Biochemist: The target is a bacterial guanylate kinase, with this sequence: MGGDSRFNMERGNLFIISAPSGAGKTTLCRRVLKKIPDLVFSISHTTRSPRAGEISGSDYYFVSSEEFDRLVCEGAFIEWARVHDHCYGTSRKEVLYRMEHGLDVLLDIDIQGAREVVSIFADAVTVFILPPSLSELEKRLIGRGTEDIAELQMRLDNARKELRAVEEYEFAVLNDDLDRAVTDFTGIVLAFRNRTVRTLQRPGLAEALQIG

The starting design is a 74-residue minibinder: QRLSPEERRALRQGLRYLIREMRAFRAANPEPSMAEYDAAFDRAMAEAHRRYGGNPRLHQAIFNAFSRYVSELR

A model of the two together, with the target as the first chain:
Amino acid sequence: MGGDSRFNMERGNLFIISAPSGAGKTTLCRRVLKKIPDLVFSISHTTRSPRAGEISGSDYYFVSSEEFDRLVCEGAFIEWARVHDHCYGTSRKEVLYRMEHGLDVLLDIDIQGAREVVSIFADAVTVFILPPSLSELEKRLIGRGTEDIAELQMRLDNARKELRAVEEYEFAVLNDDLDRAVTDFTGIVLAFRNRTVRTLQRPGLAEALQIG
Amino acid sequence: QRLSPEERRALRQGLRYLIREMRAFRAANPEPSMAEYDAAFDRAMAEAHRRYGGNPRLHQAIFNAFSRYVSELR
């Protein structure tokens, strides 16, 4: 590429956030998205029907199974998975569009999806959300429940398995105190905004300093 | 299965074409909507396949390579 410094475009980072059920990931994400400017959520496609109050284009892109299958065949997803009776997918073009516009993009995906995304976006920043203890995680899962004991044990076993995946992630944020967890996650996002390659993308800066 | 030598050539040609077209699109449309971006991408990919050949595996390979290209410009 014949480089012209006047086409120096700022590009956003991709942040992957994963957590076991009950670790408080949803509330943390909501708080972080409100606090950090130019951080946007990647809206997943799903074959699940919307719940009361959910809006297509905001919470999910709610699509039929037929449309989802078509999108899979077209390579439209960076990653997709079947979760119980429903499919979920991360739109490739949406992520690319946002990143090319200098927005940091937050992906809320499971561990398998994270592996798939990293295989394509090697510079993706991976963050795992930890509950303060297994005991606290179990309390949160039980406290929701009208579920039978077999279902609860399956959920707890899945959570234990998910926790072991933390070692695959570059960062782990402890969600004991929500305000602290928000601060910690914010610190990770801001640190990556200040990497040299990112700072020098600011329009005109490298030219003004006669760098490279 | 892995790509044939012909398909690998098509991958390189298709990727180069896609990068060129999306860069030209961005230069001409500095603030496109997501719908405009999607349409430009789809047009460029379809034309790449018309010029250099295409199949679902090649389509996916070009898409993955373009995604890596975008990521690496950081």

Where on the target is the site?

Structural biologist: It centers on the target helix carrying R92, K93, L96, Y97, E100 and H101. Around it lie the target's N-terminal loop, with R6, F7 and R11, and the stretch from S119 to D123. All the structures and outcomes here are computed predictions, untested by experiment.

Biochemist: What does R26Y, in the binder's first helix, do to predicted affinity?

Structural biologist: Predicted affinity rises. The starting design has no reliable placement on the target, whereas Y26 rests against the target's R6, F7 and H101 and hydrogen bonds to its E100. Tyrosine probably suits this spot because it offers both a ring for packing and a hydroxyl for the carboxylate, while arginine would bring positive charge near the target's R6. This design becomes the parent sequence.

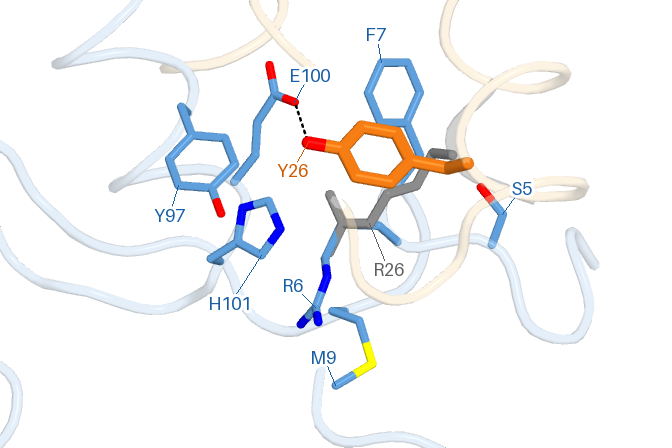
R26Y, with the old side chain in gray, the new one in orange, and target residues including R6, F7, E100 and H101 in blue. These views use one predicted model apiece and draw its polar contacts as dashes; some don't hold up in repeat predictions, and the text doesn't count them.

Biochemist: Does predicted binding rise after R23V, one turn earlier in that helix?

Structural biologist: No, it is predicted to fall. In the parent sequence R23 lies against the target's F7, and with valine the binder's position becomes uncertain. A short, branched side chain may fail to reach the ring, and valine also favors helices less than arginine does. R23 stays.

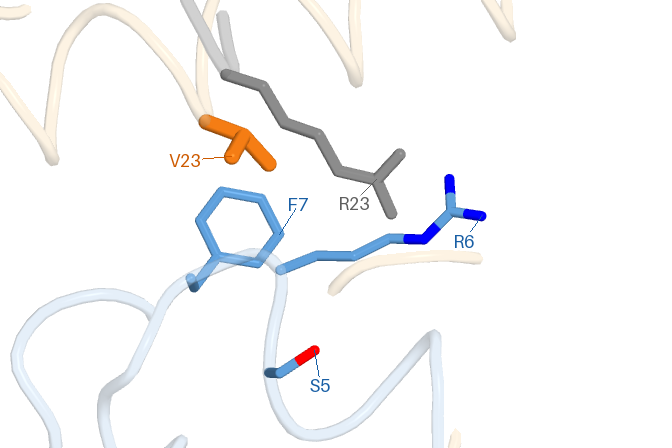
R23V beside target residues S5, R6 and F7.

Biochemist: S67A, in the third helix: good idea or bad idea for binding?

Structural biologist: Bad idea; predicted binding drops sharply. The binder's S67 hydrogen bonds to the target's R92 and fits against its L96 and F121. The alanine design cannot be placed with confidence. Since the change removes only a hydroxyl, that small polar group seems to matter here, and we keep serine.

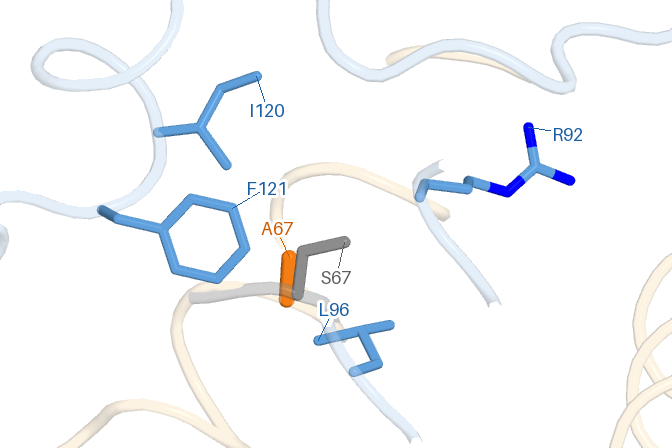
S67A among target residues R92, L96, I120 and F121.

Biochemist: Would you classify M34E/D42L, both in the second helix, as affinity-enhancing, affinity-reducing or neutral?

Structural biologist: Strongly affinity-reducing, in the prediction. In the parent sequence M34 contacts the target's Y97 and R98, and D42 forms a salt bridge with the target's K93. With both changed, no dependable complex emerges. One change puts a charge on a packing residue and the other removes a paired charge, so either could be responsible. Neither is kept.

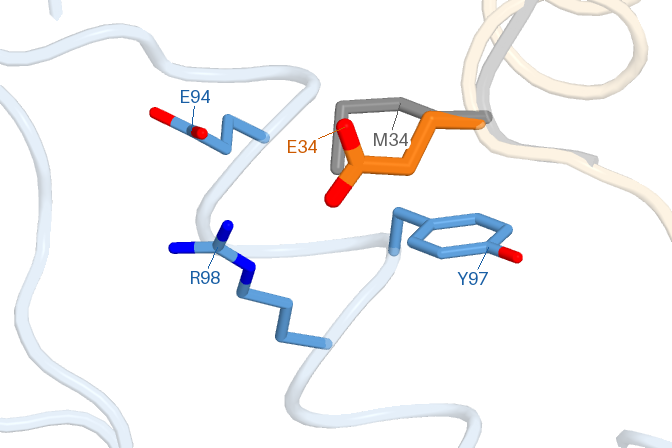
M34E laid onto the parent sequence's pose, with target residues E94, Y97 and R98.

Biochemist: If we make Y26R/M34E, do we lose affinity?

Structural biologist: Yes, predicted affinity falls a long way, and the binding mode is again unresolved. The binder gives up the tyrosine that meets the target's R6, F7, E100 and H101, along with the methionine on the target's Y97 and R98. We already know that arginine ranks below tyrosine at position 26, but the share due to M34E cannot be separated out. The parent sequence stands.

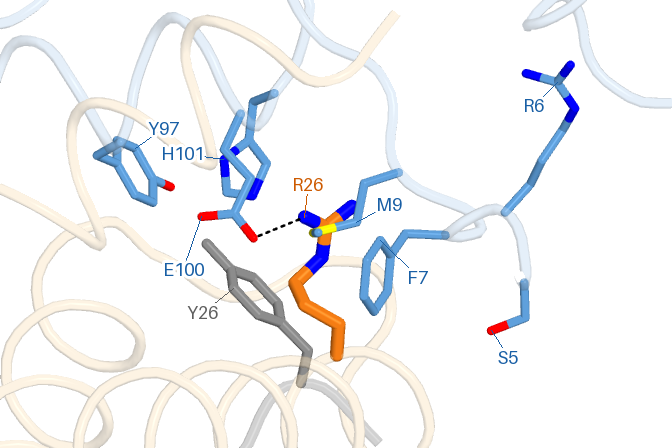
Y26R near target residues R6, F7, E100 and H101.

Biochemist: Describe how predicted affinity responds to F63I/F66R in the third helix.

Structural biologist: Predicted affinity falls steeply. The binder's F63 sits against the target's G75 and R92, and its F66 against the target's F7 and L96. Without the two rings, the design finds no convincing position. Placing arginine against those hydrophobic residues is a plausible cost, though the branched isoleucine may contribute too. Both changes are dropped.

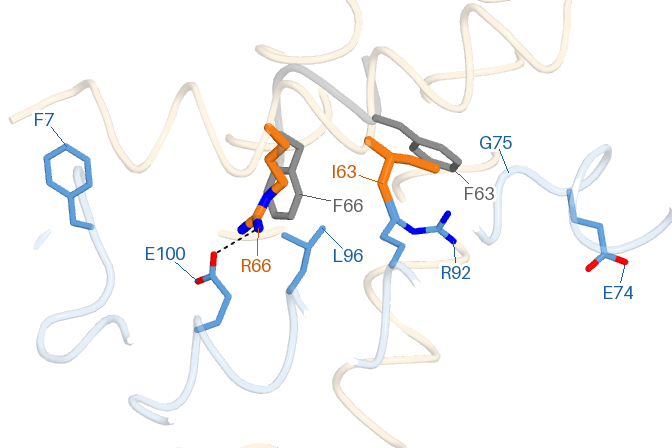
F63I/F66R with target residues F7, G75, R92, L96 and E100.

Biochemist: Does predicted binding rise after S33N/F66Y?

Structural biologist: Yes, it is predicted to rise. Binder position 33, in the loop before the second helix, only grazes the target's Y97 as either serine or asparagine. Y66 keeps the contact with the target's L96, leaves its F7, and now both touches and hydrogen bonds to its E100.

Elsewhere, the binder's P30 gains a backbone hydrogen bond to target R6, P32 meets target H101, and M34 reaches target K93, which binder Y37 lets go. The new hydroxyl is the likelier cause of the gain, but the two changes come together, so that remains an inference. Both enter the parent sequence.

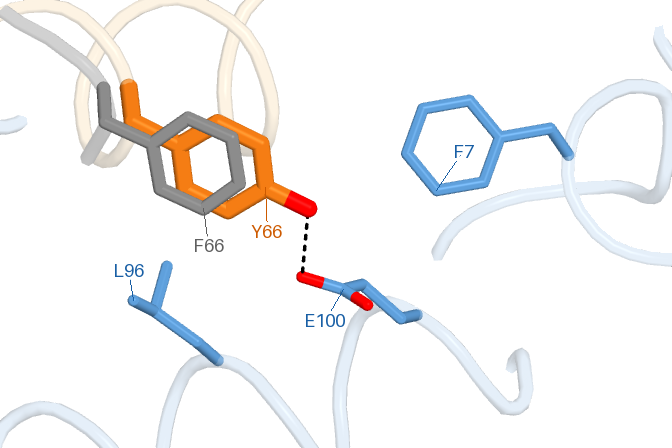
F66Y beside target residues F7, L96 and E100.

Biochemist: Is L73V, near the binder's C-terminus, a good or a bad idea?

Structural biologist: Neither, really. Predicted binding holds about steady. L73 makes a backbone hydrogen bond to the target's D123, while V73 leans on the target's V197 instead. The tail seems able to exchange one contact for another at little cost. We stay with leucine.

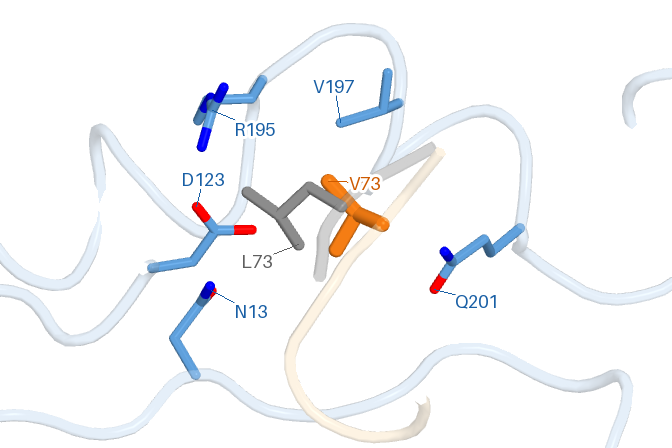
L73V with target residues including D123, R195 and V197.

Biochemist: How would you classify A27M, in the first helix?

Structural biologist: Neutral for predicted affinity. A27 just brushes the target's G3 and D4, and methionine comes only as close to the target's S5. The backbone hydrogen bond from binder P30 to target R6 disappears. At this edge of the interface, a longer side chain apparently finds little to hold, and alanine remains.

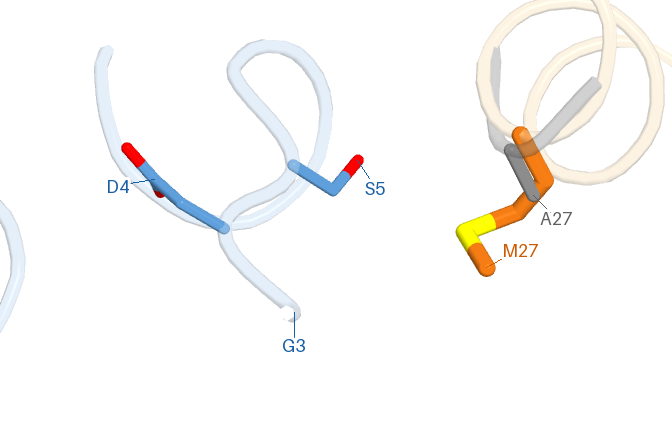
A27M near target residues G3, D4 and S5.

Biochemist: If we make E31D in the following loop, do we lose affinity?

Structural biologist: No, predicted affinity is essentially kept. Either acid forms a salt bridge with the target's R6, so the shorter one seems to reach well enough. Binder P30 again loses its backbone hydrogen bond to that arginine, which suggests the bond contributes little. The parent sequence retains E31.

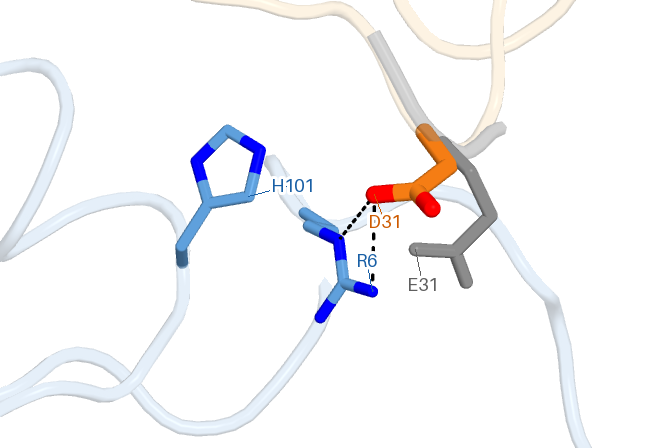
E31D beside target residues R6 and H101.

Biochemist: What happens to predicted affinity with Y26R/S67F?

Structural biologist: Predicted affinity falls heavily, leaving no trustworthy arrangement of the two chains. The binder loses Y26, with its packing against target R6, F7, E100 and H101 and its hydrogen bond to E100. It also puts a large ring where the small S67 adjoins the target's F121. Crowding there is plausible, but its effect cannot be told apart from the loss of tyrosine. Neither change goes forward.

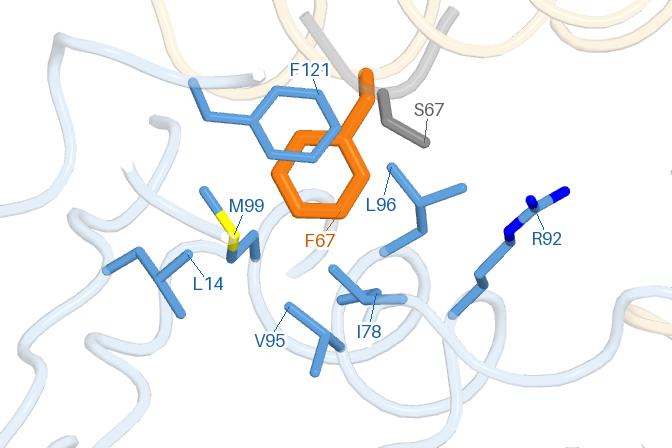
S67F among target residues including R92, V95, L96, M99 and F121.

Biochemist: Determine whether predicted binding rises after D38R in the second helix.

Structural biologist: No, it is predicted to fall sharply. D38 lies along the target's K93 and forms a salt bridge with it, and the arginine design has no settled placement. Reversing the charge probably turns attraction into repulsion. As a single change, this is good evidence that an acid suits the position, so D38 stays.

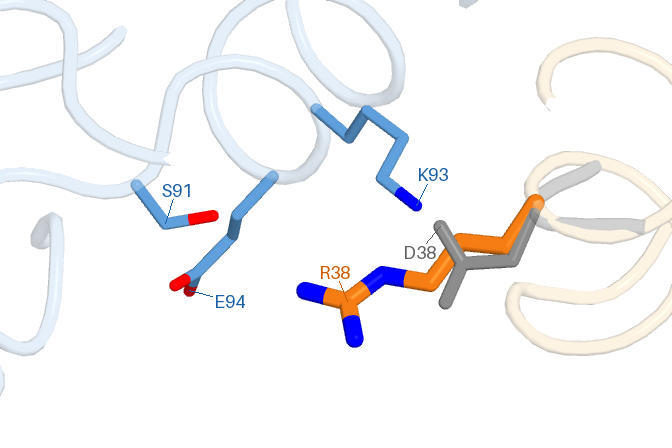
D38R laid onto the parent sequence's pose, with target residues S91, K93 and E94.

Biochemist: F63L, in the third helix: good idea or bad idea?

Structural biologist: Good idea; predicted affinity rises by a large margin. In the current parent sequence F63 contacts only the target's R92. Leucine touches both that residue and the target's G75, and the binder's F41 now reaches the target's L96.

Phenylalanine also touches G75 in an earlier parent sequence, so that contact alone is a thin explanation. The smaller leucine may let the helices seat more closely. It also shows that position 63 needs no aromatic ring, though it doesn't tell us how isoleucine would fare alone. F63L joins the parent sequence.

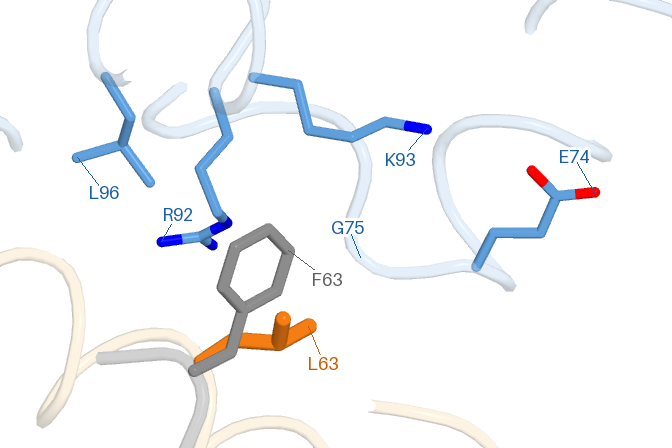
F63L with target residues E74, G75, R92, K93 and L96.

Biochemist: Is P32W, in the loop between the first two helices, enhancing, reducing or neutral?

Structural biologist: It greatly reduces predicted affinity. P32 rests on the target's H101 and makes a backbone hydrogen bond to its Y97. Tryptophan spreads across target Y97, E100 and H101, but that bond is gone. The binder's R23 and Y26 also come away from target F7, and its Y37 loses a hydrogen bond to target E100. The bulky ring, or the loss of proline's rigidity, probably displaces its neighbors. We keep proline.

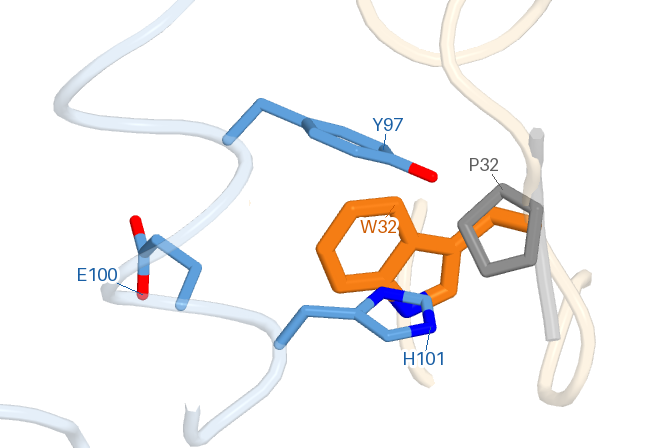
P32W beside target residues Y97, E100 and H101.

Biochemist: Do we lose affinity with Y37M, in the second helix?

Structural biologist: Yes, the predicted loss is large. Y37 lies against the target's K93, Y97 and E100 and hydrogen bonds to that glutamate. With methionine, the complex is no longer modelled reliably. Methionine has neither the flat ring nor the hydroxyl, and either loss could matter. Y37 is retained.

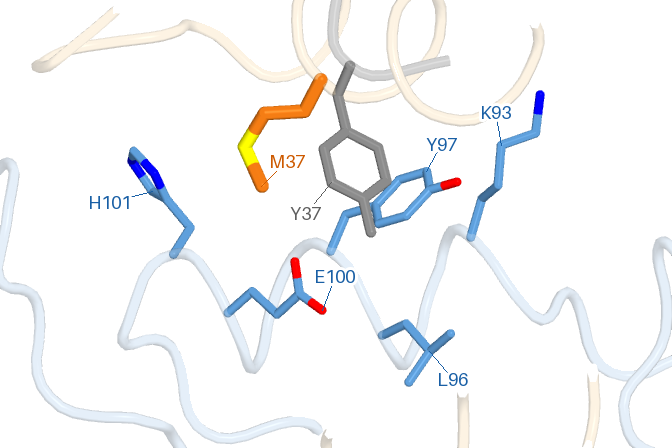
Y37M among target residues K93, L96, Y97, E100 and H101.

Biochemist: Describe the effect of E72D, in the binder's tail, on predicted affinity.

Structural biologist: Predicted affinity stays about level. E72 makes only glancing contact with the target's R11 and D123. D72 gains a backbone hydrogen bond to R11, and the binder's L73 settles against the same arginine, but the aspartate also sits close to the negative charge of target D123. These effects may cancel, and the change is not adopted.

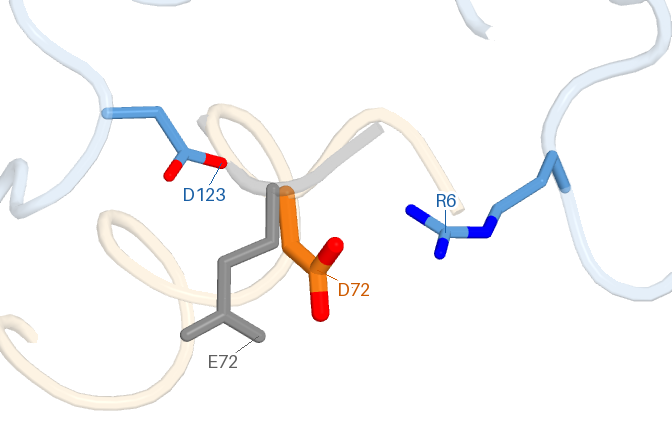
E72D with target residues R6 and D123.

Biochemist: Which design ranks highest overall?

Structural biologist: The one carrying R26Y/S33N/F63L/F66Y. Its predicted binding is far better than the starting design's, and its interface is modelled with confidence. Its sequence is: QRLSPEERRALRQGLRYLIREMRAFYAANPEPNMAEYDAAFDRAMAEAHRRYGGNPRLHQAILNAYSRYVSELR

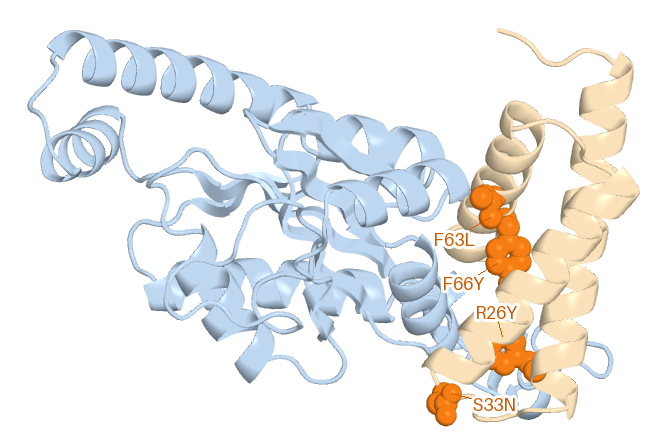
The whole complex, with the target in pale blue, the binder in pale orange, and the side chains from R26Y/S33N/F63L/F66Y as orange spheres.

Biochemist: So what does this target want from a binder?

Structural biologist: The predictions favor tyrosines at binder positions 26, 37 and 66, each packing against the target's central helix and hydrogen bonding to its E100. They favor acids at 38 and 42, facing the target's K93, although only D38 is changed on its own. On the binder's third helix, they prefer leucine at 63 and serine at 67, both beside the target's R92. Around these, the binder's R23 reaches target F7, P32 and M34 meet target Y97, and F41 covers target L96.

They disfavor a positive charge at 38, a bulky ring at 32, valine at 23, and giving up the serine at 67 or the tyrosines at 26 and 37. Binder positions 27, 31, 72 and 73 tolerate the changes tried, with no clear gain in predicted binding.